The binder covers a mostly helical surface on the PCI domain of COP9 signalosome complex subunit 4 from Emericella nidulans, where aromatic and small nonpolar side chains lie among charged ones. It is a 94-residue minibinder that meets this surface with its second and third helices.

Target sequence: RIQDARRRFLDASQEYFAVSLAAGVDESDRLQALAAAIRCAVLAPAGPQRSRTLATLYKDDRATSVEEFGILEKMFLDRLLTPEEVSAFAQRLAPHQLAQTADGTTVLDKAVVEHNLVAASKLYENIKTDALGAILGLQASGDLTAGEKAEAYAARMVEQGRLSGSIDQIDGIIYFESNTT

Starting binder: HKSMKELKKEIKFFKKLIKRWMKEIEEILEELDEEDRAIVAFTIGEAFDLIFSLLGKADKKGNPKVVEKLLKDIKILIKILKELIEEAKAAKSS

Predicted structure:
């Protein structure tokens, strides 16, 4: 019920998209604004609002002219992002955009895990949490295994209404409901 | 339309304004929790990068009509940056 602070990325994306359309701005600067809009949309929390923002950006004829088009297309189409694609996108970010939070992850790391979880939910009817942890590229740390981290992401997203499904904690299986109705 | 002398004064004004706002944002970022800090730095950093790019272009141009157009777009970005700064202040109080 508390709004995700990452929704600020959607607001910023909309503002930068508006700059990309501004008359009188040089085309290269308009494309830089378009790229900024895409970068912000990529970092936004998965959900209907981000899907609408990604659709708007994807449908813009100029999107194929920016380096960020590849990740935009994959996220719009709900495809899994490979580590190589994430790394290439990250290399275009400034150092302040890769700042780590207290758990040692970046905002990008969290956005990729959530996106790939949604993408996985469209490929599987169910999956073991350990297998999901491997697909998401999660690493065991502290007291948590990769599977336990995957379960935590899935549980939080189900609770938030961003993912349809249920978790069988006894057998360590996540059932995705996006393919049922 | 404005002379190059007037336009160069506008460029200097915006450069000083942006540097002052950078210091203000740094103070705000220090008071935010780590997740909000990362988000605000990311989104506001995009606006600063665009404004610095446009200011750099405006400094290099000798055509007053081209410089006026660049300054118009800088004003649009400054308005957006002000809105993002106000949102960051609101996050600090939550």
């Amino acid at each position: 019920r508390i709004q995700d602070a990452r929704r600020r990325f959607l607001d910023a994306s909309q503002e930068y998209f508006a700059v990309s359309l501004a008359a009188g701005v040089d085309e290269s600067d308009r494309l830089q604004a378009l790229a900024a809009a895409i970068r912000c949309a990529v970092l936004a929390p998965a959900g209907p609002q981000r899907s609408r923002t990604l659709a708007t950006l994807y449908k813009d004829d100029r999107a194929t002219s920016v380096e960020e088009f590849g990740i935009l297309e994959k996220m719009f189409l709900d495809r899994l992002l490979t580590p190589e694609e994430v790394s290439a996108f990250a290399q275009r970010l400034a150092p302040h955009q890769l700042a780590q939070t207290a758990d040692g992850t970046t905002v990008l790391d969290k956005a990729v895990v959530e996106h790939n979880l949604v993408a996985a939910s469209k490929l599987y009817e169910n999956i073991k949490t350990d297998a999901l942890g491997a697909i998401l590229g999660l690493q065991a740390s502290g007291d948590l295994t990769a599977g336990e981290k995957a379960e935590a992401y899935a549980a939080r997203m189900v609770e938030q209404g961003r993912l349809s499904g249920s978790i069988d904690q006894i057998d360590g299986i996540i059932y995705f409901e996006s393919n049922t109705t | 339309h404005k002379s190059m002398k007037e336009l160069k004064k506008e460029i200097k004004f915006f450069k000083k304004l942006i540097k002052r706002w950078m210091k203000e944002i740094e103070e705000i970022l220090e008071e935010l929790d780590e997740e909000d800090r990362a988000i605000v730095a990311f989104t506001i950093g995009e606006a600063f990068d665009l404004i610095f790019s446009l200011l750099g272009k405006a400094d290099k141009k000798g055509n007053p009509k081209v410089v006026e157009k660049l300054l118009k777009d800088i004003k649009i970005l400054i308005k957006i940056l002000k809105e993002l700064i106000e949102e960051a202040k609101a996050a600090k109080s939550s």

All structures and outcomes here are computed predictions, with nothing measured at the bench. Mutations are always in the binder, and the starting design is the current lead until a variant surpasses it.

## Trial 1: positions 73 and 76

On helix 3, aspartate 73 goes to arginine and isoleucine 76 to threonine. Asp73 rests on target Val25, and Ile76 grazes target Val19. The model predicts greatly impaired binding for the pair.

Arg73 keeps target Val25 and reaches Ala22, while Thr76 skims target Glu15 and Val19. These contacts do not explain so large a drop.

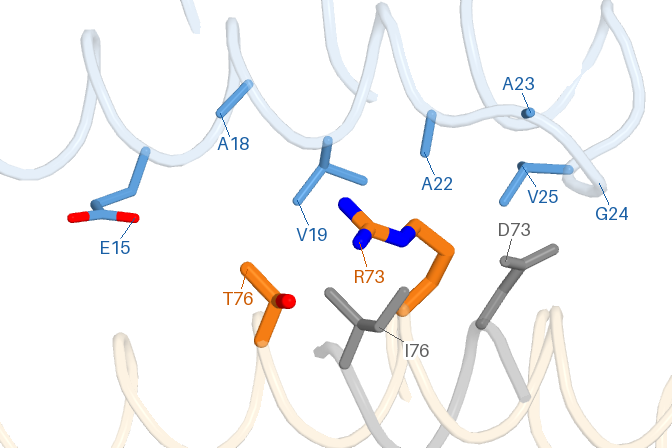
Aspartate 73 to arginine and isoleucine 76 to threonine near target Val19, Ala22 and Val25, with old side chains gray, new ones orange and target residues blue. Throughout, dashed lines are the polar contacts of just the one model drawn; some don't hold up in repeat predictions, and the text doesn't count them.

## Trial 2: positions 34 and 47

On helix 2, glutamate 34 goes to aspartate and alanine 47 to glutamate. Glu34 touches target loop residues Thr101 and Ala102; Ala47 sits against target Tyr16 and hydrogen-bonds to it through the backbone. In this binder, the mutations sharply reduce predicted binding.

The variant cannot be placed reliably. Crowding a long, charged side chain against target Tyr16 is a plausible cause, though the shorter Asp34 may contribute.

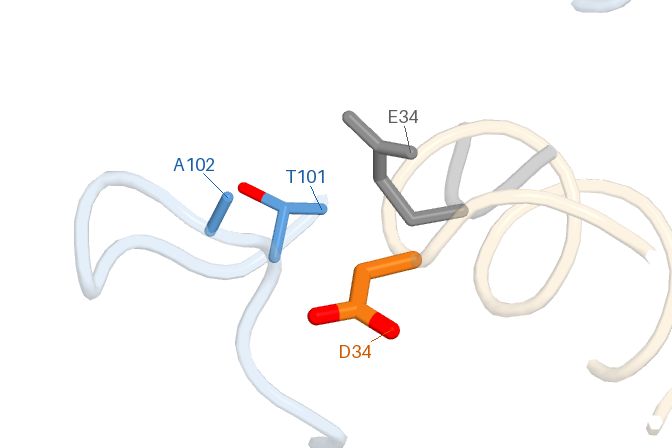
Glutamate 34 to aspartate beside target Thr101 and Ala102.

## Trial 3: positions 41 and 43

Alanine 41, at the edge of target His96, goes to asparagine. Threonine 43, against target Phe9 and Ala12, goes to methionine. With both in place, predicted binding is weaker than for the current lead.

Asn41 engages target His96 more fully. Met43 keeps the backbone hydrogen bond to target Tyr16 but trades Ala12 for Arg8, perhaps because it is too long for threonine's niche.

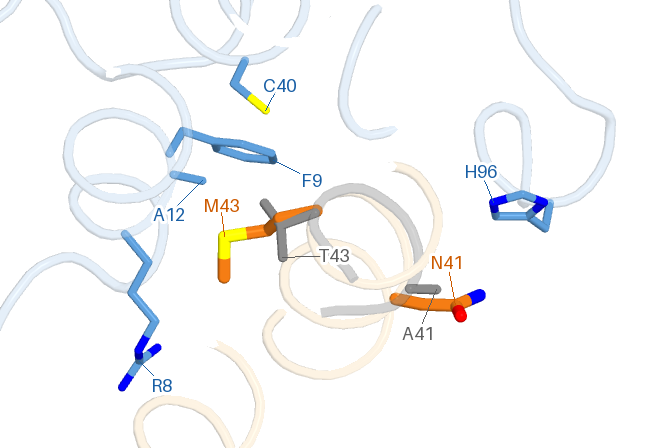
Threonine 43 to methionine and alanine 41 to asparagine, with target Arg8, Phe9, Ala12 and His96.

## Trial 4: positions 42 and 50

Phenylalanine 42 goes to serine and leucine 50 to asparagine. Phe42 nestles among target Phe9, Arg39, Leu43, Leu93 and Gln97, while Leu50 covers target Tyr16, Gln32 and Ala33. Judged against the current lead, the variant's modelled hold is far looser.

No dependable binding arrangement emerges. Smaller polar side chains probably give up much of the nonpolar surface that helix 2 buries, although the two effects cannot be separated.

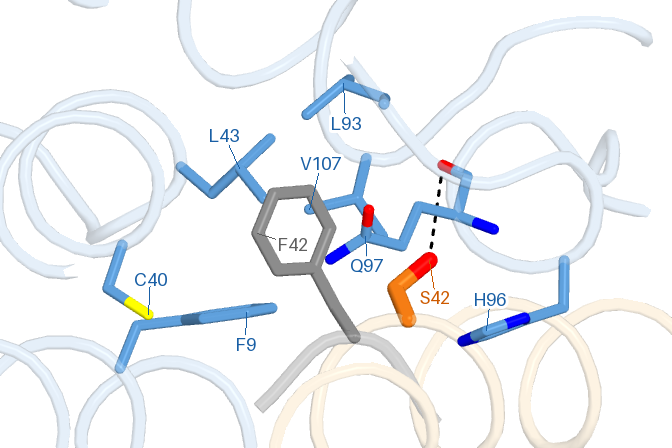
Phenylalanine 42 to serine among target Phe9, Leu43, Leu93 and Gln97.

## Trial 5: positions 46 and 50

Glutamate 46 and leucine 50 both go to alanine. Like Leu50, Glu46 touches target Tyr16; it also meets target Ala36, salt-bridges to Arg39 and hydrogen-bonds to Gln97. The computed result is severely impaired binding.

The model is unsure where this variant sits. Alanine can supply neither glutamate's polar bonds nor leucine's bulk, and either loss could be responsible.

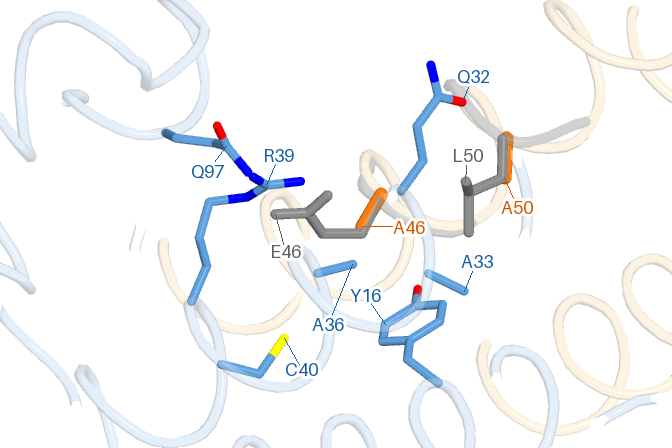
Glutamate 46 and leucine 50 to alanine, overlaid on the earlier design's pose near target Tyr16, Arg39 and Gln97.

## Trial 6: positions 34 and 39

Glutamate 34, on target Thr101 and Ala102, goes to asparagine. Isoleucine 39, tucked against target Ala5, Arg6, Arg8 and Phe9, goes to methionine. Together they reduce predicted binding.

Asn34 keeps its loop contacts, but Met39 loses target Arg6 and Arg8. A compact, branched side chain may fit here better than a flexible one, though removing Glu34's charge could also matter.

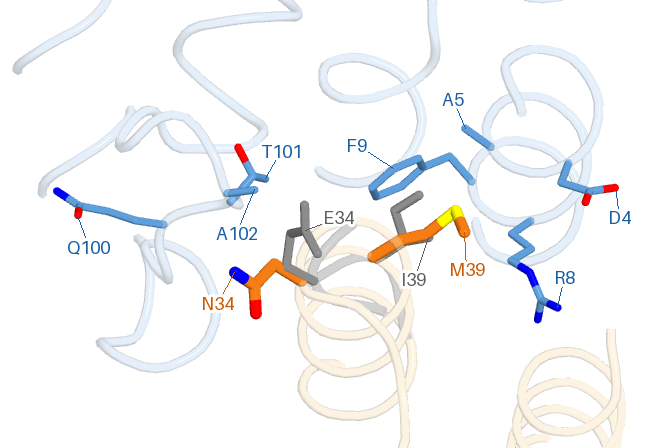
Isoleucine 39 to methionine and glutamate 34 to asparagine, with target Ala5, Phe9, Thr101 and Ala102.

## Trial 7: positions 39 and 73

Isoleucine 39, in that same patch by target Phe9, goes to valine, and aspartate 73, on target Val25, to asparagine. With these in place, predicted binding is stronger than for the current lead. Both are carried forward.

Val39 retains all of isoleucine's partners with less bulk. Asn73 only brushes the target loop from Ala22 to Val25. Shedding a negative charge near target Asp26 and Asp29 may help, but neither mutation is tested alone.

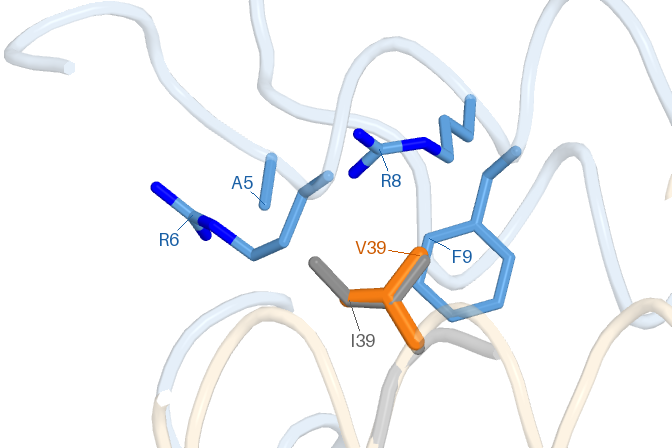
Isoleucine 39 to valine against target Ala5, Arg6, Arg8 and Phe9.

## Trial 8: positions 54 and 77

Leucine 54, which leans on target Asp29, goes to serine. Leucine 77, on target Val19, goes to valine. Against the current lead, the variant's modelled hold is firmer, and both mutations are kept.

Ser54 hydrogen-bonds to target Asp29, plausibly suiting a carboxylate better than leucine does. Val77 retains only light contact with target Val19. Binder Lys72 gains a hydrogen bond to target Ala23's backbone, and binder Asn73 reaches target Asp29, so resettling of helix 3 may contribute.

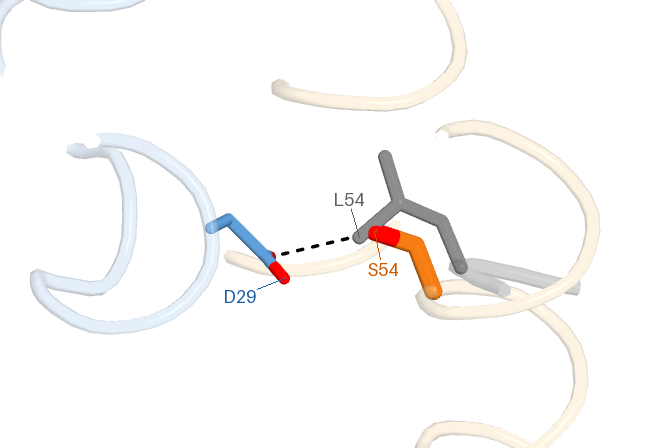
Leucine 54 to serine beside target Asp29.

## Trial 9: positions 70 and 91

Leucine 70 goes to phenylalanine and alanine 91 to leucine. These helix 3 residues just reach target Asp29 and Arg8, respectively. The model predicts essentially unaltered binding, so the current lead stays.

Phe70 lies against target Asp26 and Asp29, and Leu91 against target Arg8. Extra nonpolar contact with these charged residues seems to earn little.

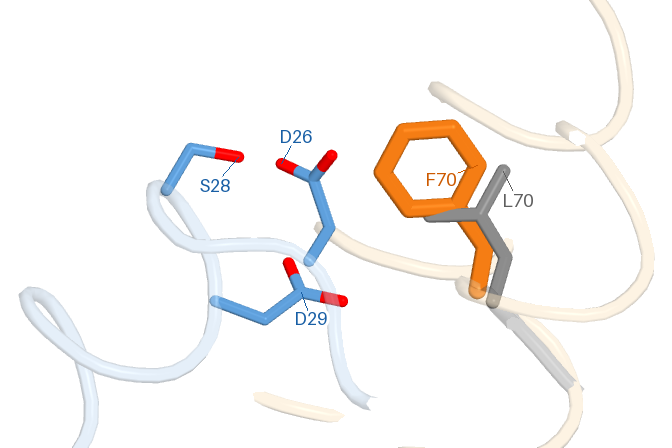
Leucine 70 to phenylalanine near target Asp26, Ser28 and Asp29.

## Trial 10: positions 53 and 80

Serine 53, hydrogen-bonded to target Gln32, goes to threonine. Isoleucine 80, covering target Glu15 and Val19, goes to glycine. In this binder, the pair greatly reduces predicted binding.

The complex has no well-defined geometry. Glycine removes packing and probably destabilizes helix 3, while threonine's extra methyl could crowd its neighbors.

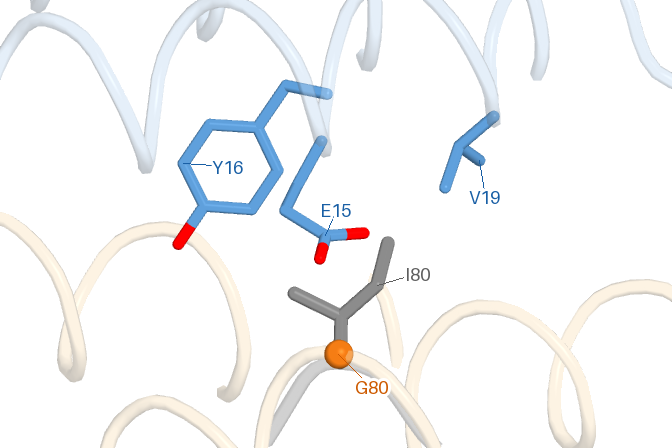
Isoleucine 80 to glycine facing target Glu15, Tyr16 and Val19.

## Trial 11: positions 46 and 69

Glutamate 46, the partner of target Arg39 and Gln97, goes to tyrosine. Lysine 69, skirting target Gly24, Val25 and Asp26, goes to arginine. With both present, binding is expected to be much weaker than for the current lead.

The model finds no trustworthy placement. Arg69 is a conservative, peripheral change, so the likelier cause is a bulky neutral ring replacing the salt-bridging carboxylate.

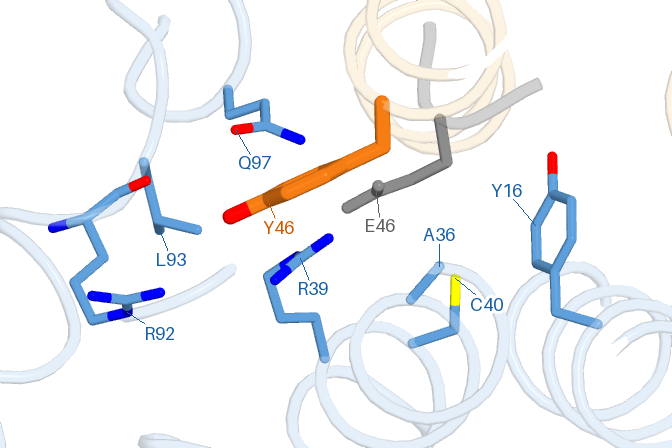
Glutamate 46 to tyrosine, overlaid on the earlier design's pose among target Tyr16, Arg39 and Gln97.

## Trial 12: positions 42 and 53

Phenylalanine 42, in its pocket beside target Phe9, goes to leucine, and serine 53, bonded to target Gln32, to lysine. The variant's computed hold is much looser than the current lead's.

Leu42 picks up target Val107 but loses Arg39, Leu43 and Leu93, suggesting that it underfills the pocket. Lys53 still bonds to target Gln32, yet binder Lys57 and Lys72 lose their hydrogen bonds to the target, so its length may be disruptive too.

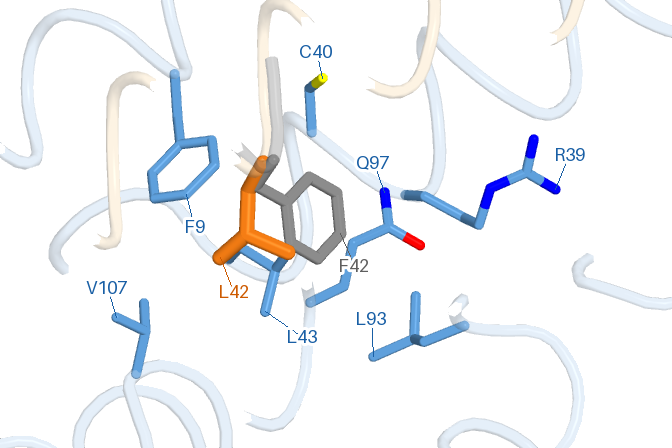
Phenylalanine 42 to leucine among target Phe9, Arg39, Leu43 and Leu93.

## Trial 13: positions 50 and 91

Leucine 50, over target Tyr16, Gln32 and Ala33, goes to tryptophan. Alanine 91, just touching target Arg8, goes to aspartate. The prediction is heavily impaired binding.

Trp50 leaves target Tyr16 and Ala33 for Val19 and Asp29, and binder Ser53 and Ser54 lose their hydrogen bonds. The indole is probably too large for this site. A new salt bridge from Asp91 to target Arg8 does not rescue the variant.

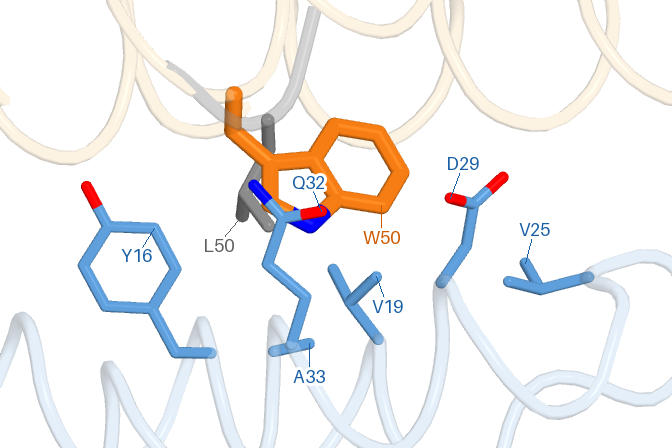
Leucine 50 to tryptophan near target Tyr16, Val19, Asp29 and Gln32.

## Trial 14: positions 36 and 39

Aspartate 36, salt-bridged to target Arg8, goes to phenylalanine. Valine 39, against target Ala5, Arg6, Arg8 and Phe9, goes to threonine. These mutations steeply reduce modelled binding.

Phe36 gives up the salt bridge and rests on target Ala5, while Thr39 loses target Arg6. Both the missing charge pair and a hydroxyl in a packed site could be costly.

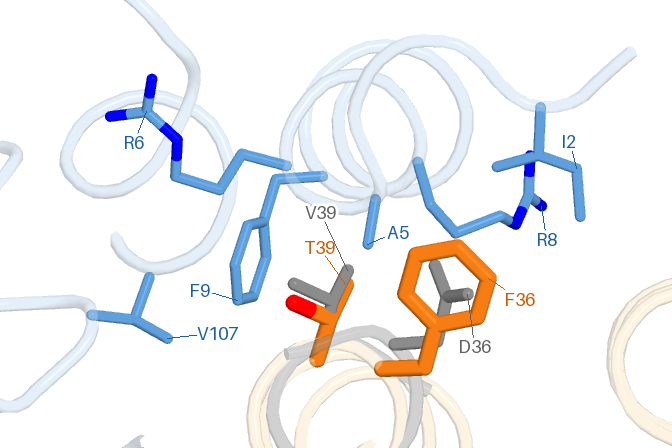
Valine 39 to threonine and aspartate 36 to phenylalanine, with target Ala5, Arg6, Arg8 and Phe9.

## Trial 15: positions 39 and 76

Valine 39, in the same patch, goes to tyrosine, and isoleucine 76, on target Val19, to tryptophan. With both rings in place, predicted binding is far weaker than for the current lead.

Tyr39 hydrogen-bonds to target Arg6 and reaches Val107 but loses Arg8. Trp76 shifts to target Ala22, and binder Lys72 loses its bond to target Ala23. The added bulk may keep the helices from seating closely.

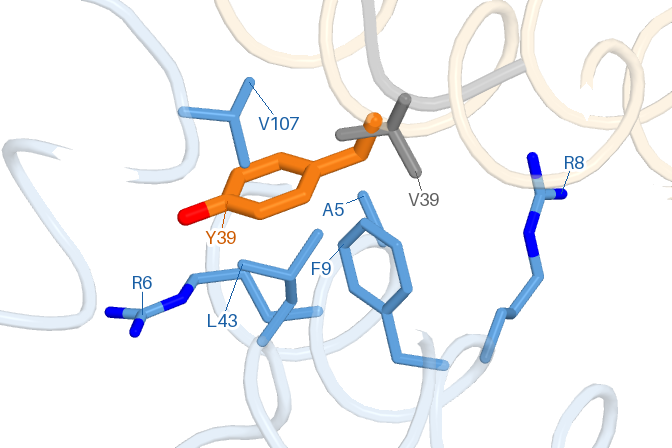
Valine 39 to tyrosine among target Ala5, Arg6, Phe9 and Val107.

## What the predictions favor

The best design comes from trial 8 and carries isoleucine 39 to valine, leucine 54 to serine, aspartate 73 to asparagine and leucine 77 to valine. Its interface is modelled with confidence, and its predicted binding is far better than the start's.

Final binder: HKSMKELKKEIKFFKKLIKRWMKEIEEILEELDEEDRAVVAFTIGEAFDLIFSSLGKADKKGNPKVVEKLLKNIKIVIKILKELIEEAKAAKSS

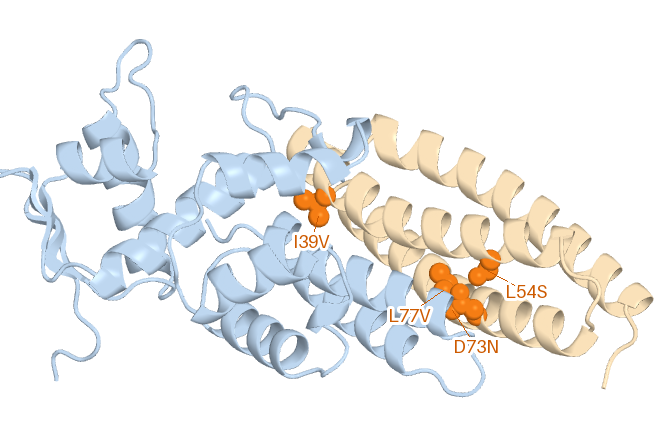
The whole final complex, with the target pale blue, the binder pale orange and side chains that differ from the start as orange spheres.

Because mutations come in pairs, preferences at single positions are inferences. Binder helix 2 appears to carry the interface. The predictions favor a compact nonpolar residue at 39, phenylalanine at 42, glutamate at 46 to pair with target Arg39, and leucine at 50 over target Tyr16, with small residues at 43 and 47.

Around that core they favor polar partners: binder Asp36 for target Arg8, binder Ser53 for target Gln32, and binder Ser54 and Lys57 for target Asp29. On helix 3, they favor neutral Asn73 and aliphatic residues at 76, 77 and 80 near target Val19.

They disfavor large aromatics at binder positions 39, 46, 50 and 76, smaller side chains at 42, 46 and 50, glutamate at 47 and glycine at 80. On this surface, matching size and polarity appears to matter more than adding contacts.